User: The target is a bacterial O-methyltransferase: MARYDGKLLFKLIVDNNYKNAVEIGTSTGHSGIWIAWALSKTGGKLITFEIDERRYRQALENFKAAGLSDYVEARLGNARELVPKLKGEYDFVFSDADKNWYTNYFKVMAPKLKIGGCFTAHNISKHGGYYGTGEFLHYVESLPNFKTSVDDGGGGVSISYKTAKP

The starting nanobody, numbered sequentially like the target, is: QVQLQESGGGLVQPGGSLRLSCAASGRTDSDYLPSWFRQAPGKEREFVATASWDGDKSFYADSVQGRFTVSRDNAKNTVYLQMNSLKPEDTAVYYCAILDFGGDPFTILYWGQGTQVTVSS

Predicted structure:
């Protein structure tokens, strides 16, 4: 993940005062550290999902080394199974795993987003087709209750703000 | 490859002060997050402090809040831990750690060799 994208996620959270964040794809914690750092300023918390046990354990150590453990709840498992089981309401989502499931994750998370909250997805381009993500971008751009843009400053991040109930 | 060397440990009386240093080599940019850990005899290694990337906020373990201050000097590629009002409970080997975000999708955690701090009357 580019440093630009981390700063973008940080700014989104702080500027909108988001407090209840979800990340799909922890990896070793790079984006999760940016998100949790922003949440340390807003007083919020991140739930993040990682399927690989080695990456999960490394991410826990990295959150601890960054002093951000109190702002992160990392969960080991398959996000396709775990994300639908999330209860409650959220205001920020970062989707960065399983590119062919971005639309599925969006559909599951959109009803759980507050109005004014946003769903973000990594590796999205507005200037060309790439496998799996073009369909996602077209889908979210078609929705009347979301306002979607793409920030190409780094690896490409789509930003879909929820503007109304369906 | 990042290499870390701690210094500044030693024997000090309760209420005294020490300043630990951690020299980082093998990396010339500031795209890393420095932290301090400690391990007392018979205990697990625990988090002590970390400096934030923007330089305006550091994070501390509850047990050291208000007594310890972390800082960094990017020109010297060095991280510091100022330890004031030391207590016997602060006796431990202190480790410098760096989270390196450079070059790949994986974050790499590097550790120093440790420096002994002993607080005893």
């Amino acid at each position: 993940m580019a440093r630009y994208d981390g700063k973008l996620l940080f700014k989104l959270i702080v500027d909108n005062n988001y407090k209840n964040a979800v990340e799909i794809g922890t990896s070793t914690g790079h984006s999760g550290i940016w998100i949790a750092w922003a949440l340390s300023k807003t007083g919020g918390k991140l739930i993040t999902f990682e399927i690989d046990e080695r990456r999960y354990r490394q991410a826990l150590e990295n959150f601890k080394a960054a002093g951000l453990s109190d702002y992160v709840e990392a969960r080991l498992g398959n996000a396709r199974e775990l994300v639908p089981k999330l209860k409650g309401e959220y205001d920020f989502v970062f989707s960065d795993a399983d590119k062919n499931w971005y639309t599925n994750y969006f559909k599951v998370m959109a009803p759980k987003l507050k109005i004014g909250g946003c769903f973000t997805a990594h590796n999205i381009s507005k200037h060309g087709g790439y496998y799996g993500t073009g369909e996602f971008l077209h889908y979210v751009e078609s929705l009347p209750n979301f306002k979607t843009s793409v920030d190409d400053g780094g690896g490409g991040v789509s930003i879909s703000y929820k503007t109304a109930k369906p | 490859q990042v290499q870390l060397q701690e210094s500044g440990g030693g024997l000090v009386q309760p209420g005294g002060s020490l300043r630990l240093s951690c020299a980082a080599s093998g990396r010339t940019d500031s795209d890393y997050l420095p932290s301090w850990f400690r391990q007392a005899p018979g205990k697990e290694r625990e988090f002590v402090a970390t400096a934030s990337w923007d330089g305006d906020k550091s994070f501390y373990a509850d047990s050291v809040q208000g007594r310890f201050t972390v800082s960094r000097d990017n020109a010297k590629n060095t991280v510091y831990l100022q330890m004031n009002s030391l207590k016997p409970e602060d006796t431990a080997v202190y480790y410098c750690a760096i989270l390196d975000f450079g070059g790949d999708p994986f974050t790499i955690l590097y550790w120093g060799q440790g420096t002994q701090v002993t607080v005893s009357s």

All structures and outcomes here are computed predictions, untested by experiment.

The first design puts S35→D in the binder's CDR1, F59→L in CDR2 and L99→F in CDR3. The start has no reliable pose to read contacts from. Is this variant a stronger binder?

Reply: No, it is predicted to be weaker. It cannot be placed reliably either, so contacts offer no explanation. The start remains the incumbent, the best design so far and the base for the next.

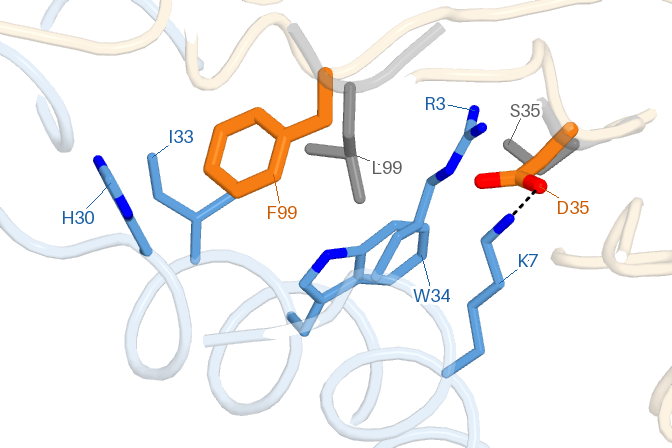
Binder L99→F and S35→D near target R3, K7, H30, I33 and W34, with the old binder overlaid on the new pose, old side chains gray, new ones orange and target residues blue. Here and below, any dashes link polar atoms that lie close in one sampled model; the description keeps to bonds found in a majority of the models.

User: Say we make L99→S alone, again with no known contacts. Gain, loss, or no real change in binding?

Reply: A predicted loss. The pose stays uncertain, and so does the cause.

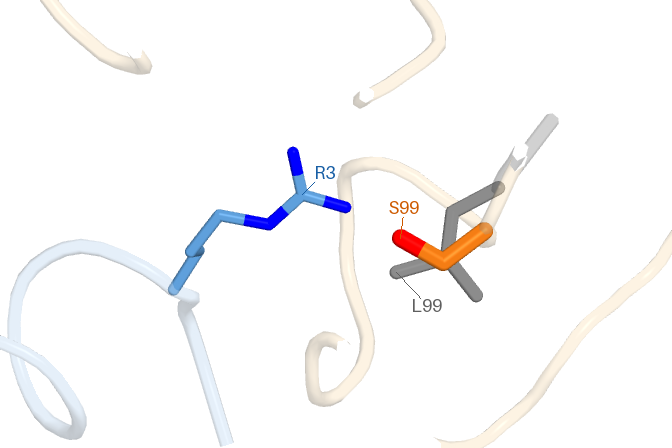
Binder L99→S near target R3, with the old binder overlaid on the new pose.

User: Do F101→L, T107→K and L109→D, in the still unplaced CDR3, reduce the binder's affinity?

Reply: Yes, they reduce the predicted affinity. No trustworthy complex emerges to show why.

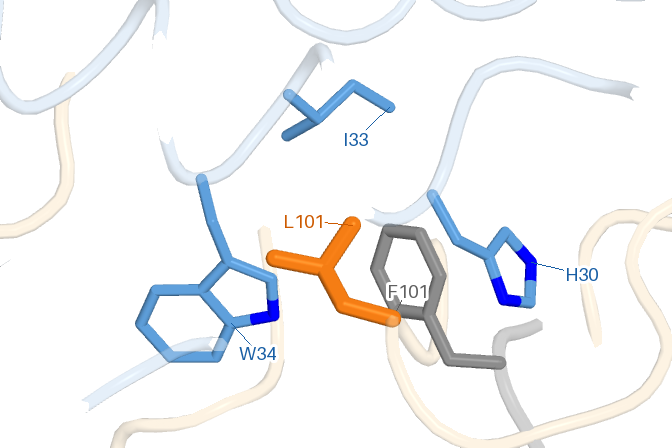
Binder F101→L near target H30, I33 and W34.

User: Is the G103→S variant, changing another CDR3 residue without known partners, stronger than the incumbent?

Reply: Yes, it is predicted to be stronger, and it becomes the incumbent. The binder now has a credible pose, although S103 makes no lasting target contact. Serine is less flexible than glycine, so it may help by restraining the loop.

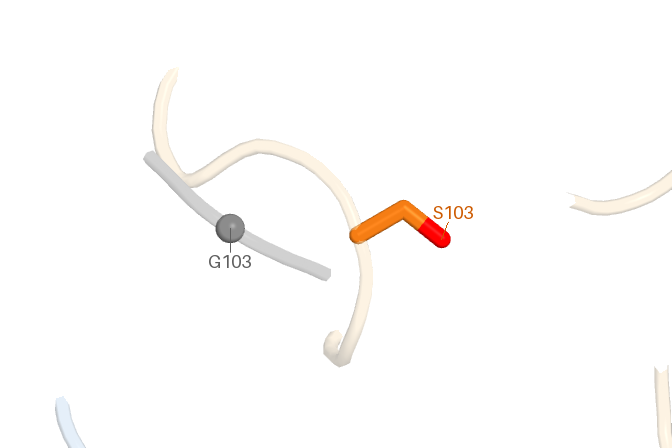
Binder G103→S, with no target residue close enough to draw.

User: In CDR2, T50 rests on target A65 and hydrogen-bonds to its backbone. In CDR3, L99 touches target N62, A65 and A66, and I108 touches N62. With T50→Y, L99→V and I108→Q, is it gain, loss, or no real change?

Reply: A large predicted loss, and the pose becomes unreliable. All three replacements alter contacts with one target helix, but their effects cannot be separated here.

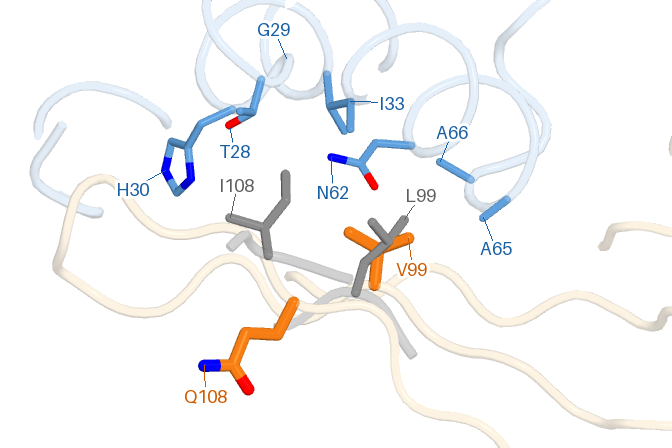
Binder L99→V and I108→Q near target I33, N62, A65 and A66.

User: Binder K57, in CDR2, has no stable partner, F101 lies against target H30 and I33, and I108 meets target N62. Do K57→I, F101→Y and I108→G reduce affinity?

Reply: No, predicted affinity is about the same, so the incumbent stays. In a shifted pose, I57 reaches target F10 and W37, Y101 keeps only H30, and G108 loses contact. Binder D54 and D56 gain salt bridges to target K7, while binder R45 loses one to target E61. The gains and losses plausibly cancel.

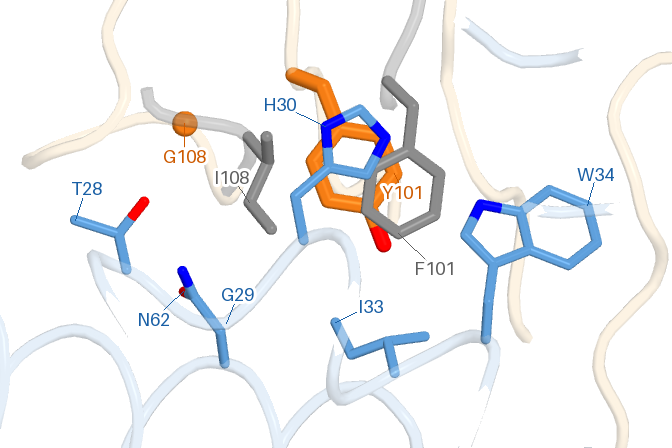
Binder F101→Y and I108→G near target H30, I33 and N62.

User: Take T50→Y alone, replacing the threonine that touches and hydrogen-bonds to target A65. Is that stronger than the incumbent?

Reply: No, it is predicted to be far weaker, with no dependable pose. This replacement is damaging by itself, probably because a tyrosine ring cannot fit where threonine sits close to the target backbone.

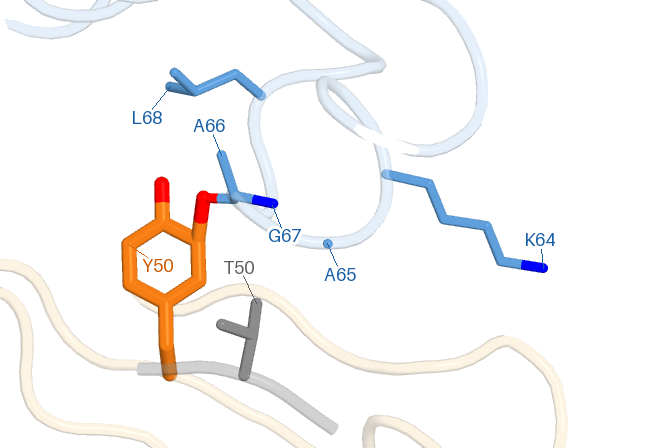
Binder T50→Y near target K64, A65, A66, G67 and L68.

User: Say we introduce T28→I, L99→I and L109→V. The binder's T28, in CDR1, has no lasting contact, L99 covers target N62, A65 and A66, and L109 touches target E61 and A65. Gain, loss, or no real change?

Reply: A predicted loss, and the new contacts are uncertain. Reshaping both leucines may loosen the fit against that helix, though no single replacement can be blamed.

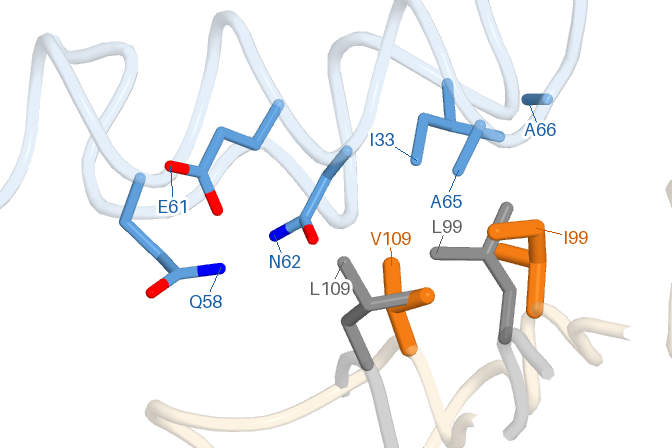
Binder L99→I and L109→V near target E61, N62, A65 and A66.

User: Binder S52, in CDR2, has no consistent partner, while L99 sits on target N62, A65 and A66. Do S52→F and L99→I reduce affinity?

Reply: No, they raise predicted affinity greatly, and both are carried forward. F52 settles against target W37 and L68, while I99 keeps the leucine's partners. The pose shifts, adding hydrogen bonds from binder S30 to target R3 and from binder S35 to the backbone of target A65. Covering a hydrophobic patch with a phenyl ring is a likely reason, although neither replacement is tested alone.

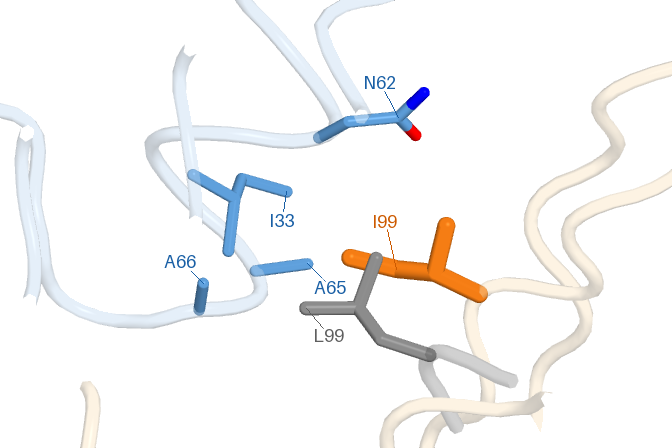
Binder L99→I near target I33, N62, A65 and A66.

User: F52→Q and F101→Q replace rings that touch target W37 and L68, and H30 and I33, respectively. Is this design stronger than the incumbent?

Reply: No, its modelled binding is far weaker, and it has no reliable placement. Flexible, polar glutamines are probably poor substitutes for rings on these largely hydrophobic surfaces.

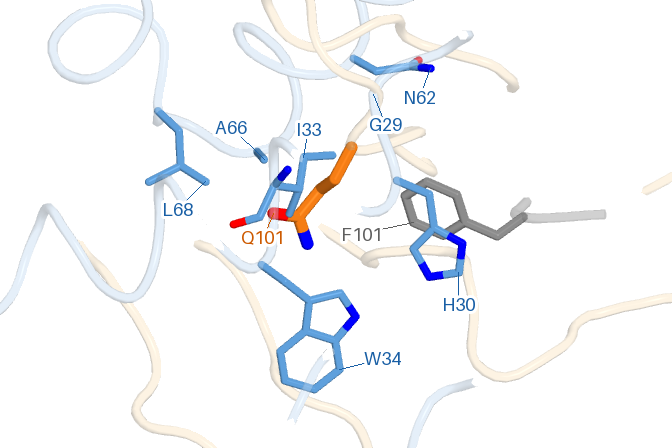
Binder F101→Q near target H30, I33 and W34, with the variant overlaid on the earlier pose.

User: Say we make T28→L, with P105→S and T107→S in CDR3. Of these, only T107 holds the target, touching and hydrogen-bonding to the target's own T28. Gain, loss, or no real change?

Reply: A large predicted loss. Binder L28 and S105 find no stable partners, and S107 only grazes target Q58. Binder F106 picks up Q58, while binder K57 leaves target W37. Losing the threonine's hold may contribute, but it is not isolated.

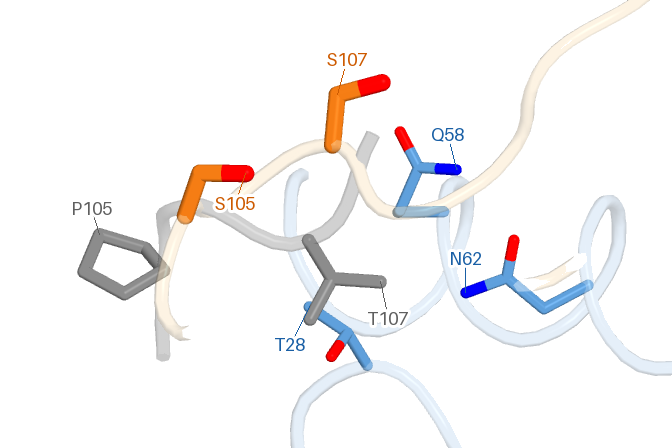
Binder T107→S and P105→S near target T28, Q58 and N62.

User: In CDR1, the S30 backbone hydrogen-bonds to target R3. In CDR2, W53 lies against target R3, H30, I33, W34 and W37. Do S30→P and W53→Y reduce affinity?

Reply: Yes, computed affinity drops sharply, and the pose is no longer dependable. Proline restricts the backbone and lacks an amide hydrogen, while tyrosine covers less surface than tryptophan. Either could undermine this region.

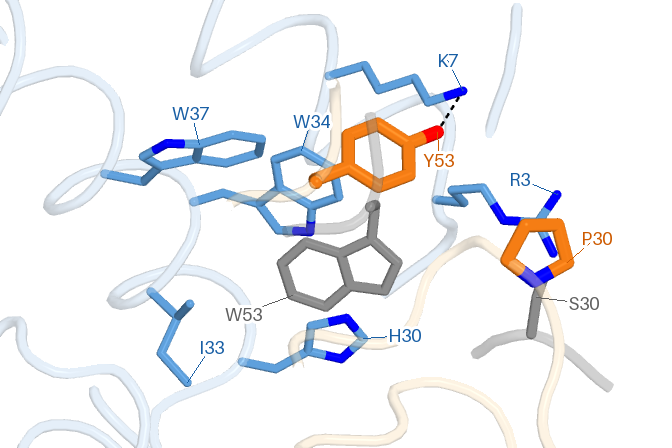
Binder W53→Y and S30→P near target R3, H30, I33, W34 and W37.

User: T28→L, P105→S and I108→T change binder residues that currently make no persistent contact. Is that variant stronger than the incumbent?

Reply: Yes, it is predicted to be stronger, and all three are kept. S105 brushes target S27, T28 and R55, while L28 and T108 remain unengaged. Binder D31 gains target H30, and binder T107 moves its hydrogen bond from target T28 to N62. CDR3 may be settling differently. The first two replacements fare badly alongside T107→S, so the choice of third replacement matters.

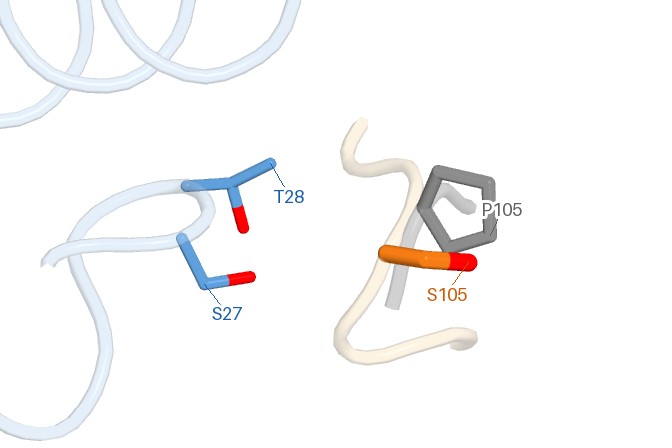
Binder P105→S near target S27 and T28.

User: Say we engineer F52→W and S105→K, where F52 rests on target W37 and L68 and S105 skims target S27, T28 and R55. Gain, loss, or no real change?

Reply: A large predicted loss. W52 keeps both partners and adds target A66, hydrogen-bonding to its backbone, but K105 holds nothing. The pose moves, and binder D31, L33 and F47 lose target H30, I33 and A66, respectively. The larger ring may gain contacts at its neighbors' expense, though the lysine could also hurt.

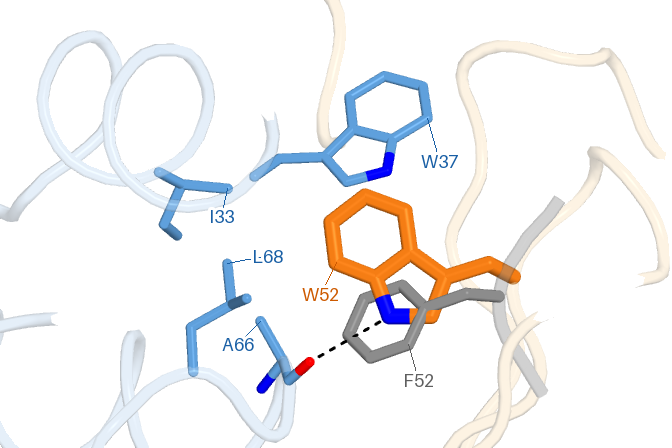
Binder F52→W near target I33, W37, A66 and L68, with the old binder overlaid on the new pose.

User: Binder S35 hydrogen-bonds to the backbone of target A65. D104, in CDR3, bonds to the backbone of target M1 and, through its own backbone, to target S27 and T28. Do S35→Q and D104→Y reduce affinity?

Reply: Yes, predicted affinity falls steeply, with no credible pose. Larger side chains probably disrupt these close hydrogen bonds.

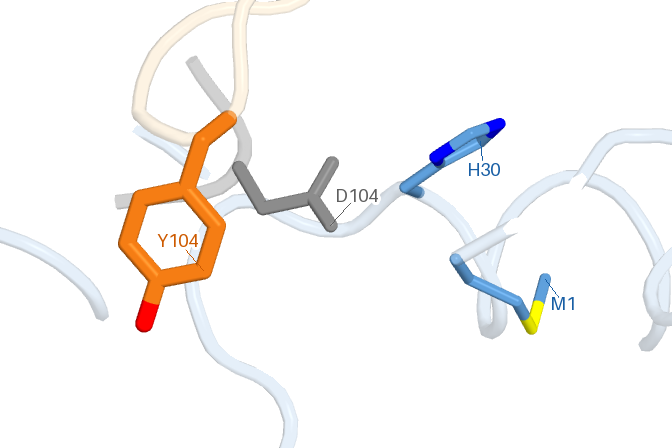
Binder D104→Y near target M1 and H30.

User: In CDR2, binder F52 touches target W37 and L68, and D54 forms a salt bridge with target K7. Is the F52→W and D54→G variant stronger than the incumbent?

Reply: No, it is predicted to be far weaker. W52 adds target I33, and G54 loses the salt bridge. Some contacts form elsewhere, but binder D31, L33 and F47 lose the same partners as in the earlier F52→W design. That repetition suggests tryptophan is too bulky here, although the missing charge may also count.

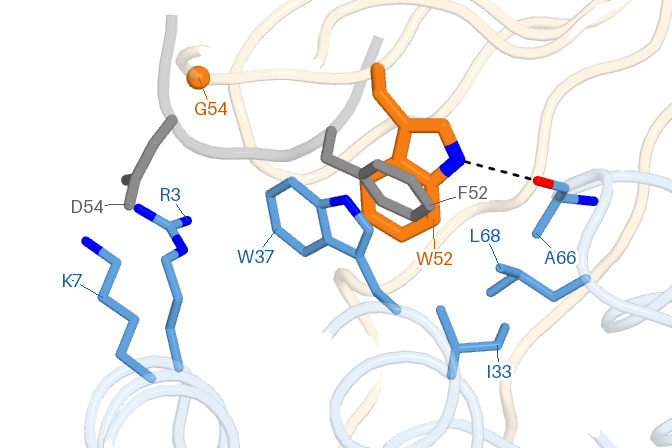
Binder F52→W and D54→G near target K7, I33, W37 and L68.

User: Binder F106 brushes target T28 and R54, while T107 touches target T28 and hydrogen-bonds to N62. With F106→S and T107→S, is it gain, loss, or no real change?

Reply: A predicted gain, giving a new incumbent. S106 makes only glancing contacts, while S107 keeps the threonine's partners and adds a backbone hydrogen bond to target Q58. Smaller side chains may let the loop sit closer. T107→S also appears in a large predicted loss, so its value seems to depend on its neighbors.

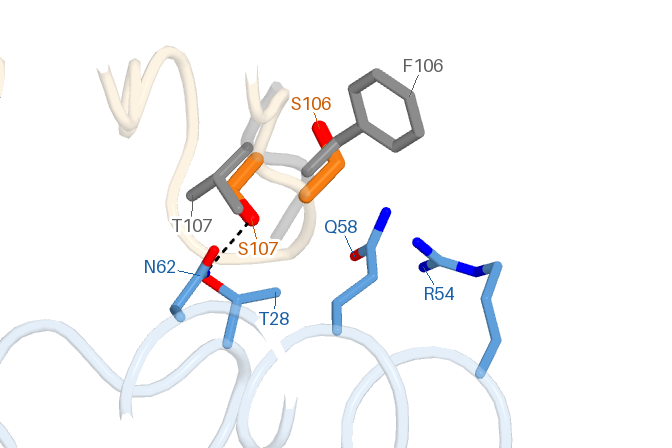
Binder T107→S and F106→S near target T28, R54, Q58 and N62.

User: Binder I99 touches target N62 and A65, F101 covers target H30 and I33, and the D104 backbone bonds to target S27. Do I99→M, F101→T and D104→H reduce affinity?

Reply: Yes, the predicted reduction is large. M99 trades target A65 for I33, T101 keeps only H30, and H104 disengages. CDR3 probably loses too many holds at once.

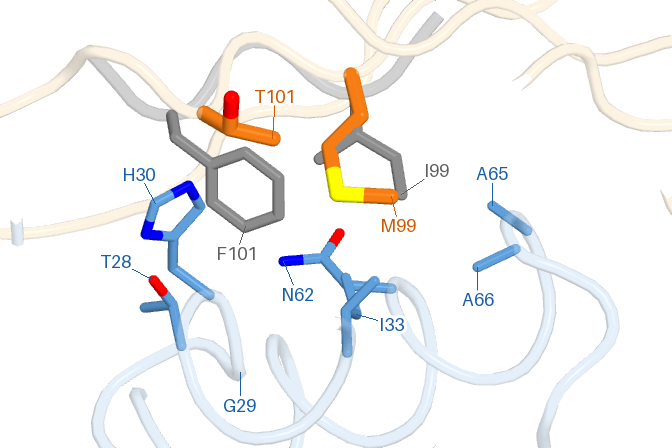
Binder I99→M and F101→T near target H30, I33, N62 and A65.

User: Which design is best overall?

Reply: The incumbent carrying T28→L, S52→F, L99→I, G103→S, P105→S, F106→S, T107→S and I108→T is predicted to bind far better than the start: QVQLQESGGGLVQPGGSLRLSCAASGRLDSDYLPSWFRQAPGKEREFVATAFWDGDKSFYADSVQGRFTVSRDNAKNTVYLQMNSLKPEDTAVYYCAIIDFGSDSSSTLYWGQGTQVTVSS

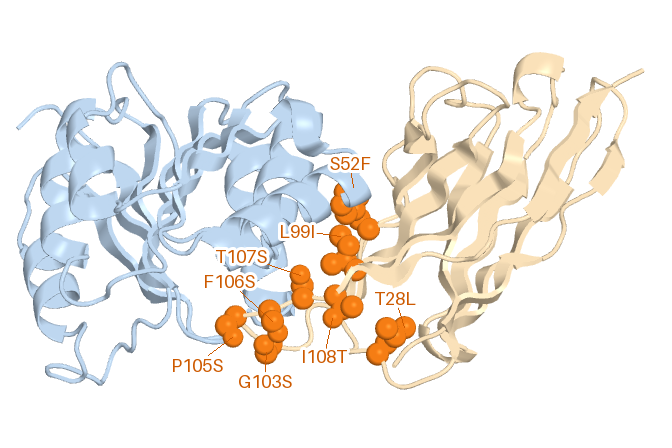
The final complex, with the target pale blue, the binder pale orange and side chains that differ from the start as orange spheres.

User: What does this target want from a binder?

Reply: The predictions favor aromatic binder residues F52, W53 and F101 covering target H30, I33, W34, W37 and L68, with aliphatic I99 and L109 against target A65. They favor small polar binder residues at 35 and 50, bonding to the backbone of target A65 and A66, and a serine-rich CDR3 whose D104 and S107 reach target S27, Q58 and N62. They disfavor tyrosine at binder position 50 and, judging only from combined replacements, tryptophan at 52, loss of the rings at 52 and 101, and larger residues at 35 and 104.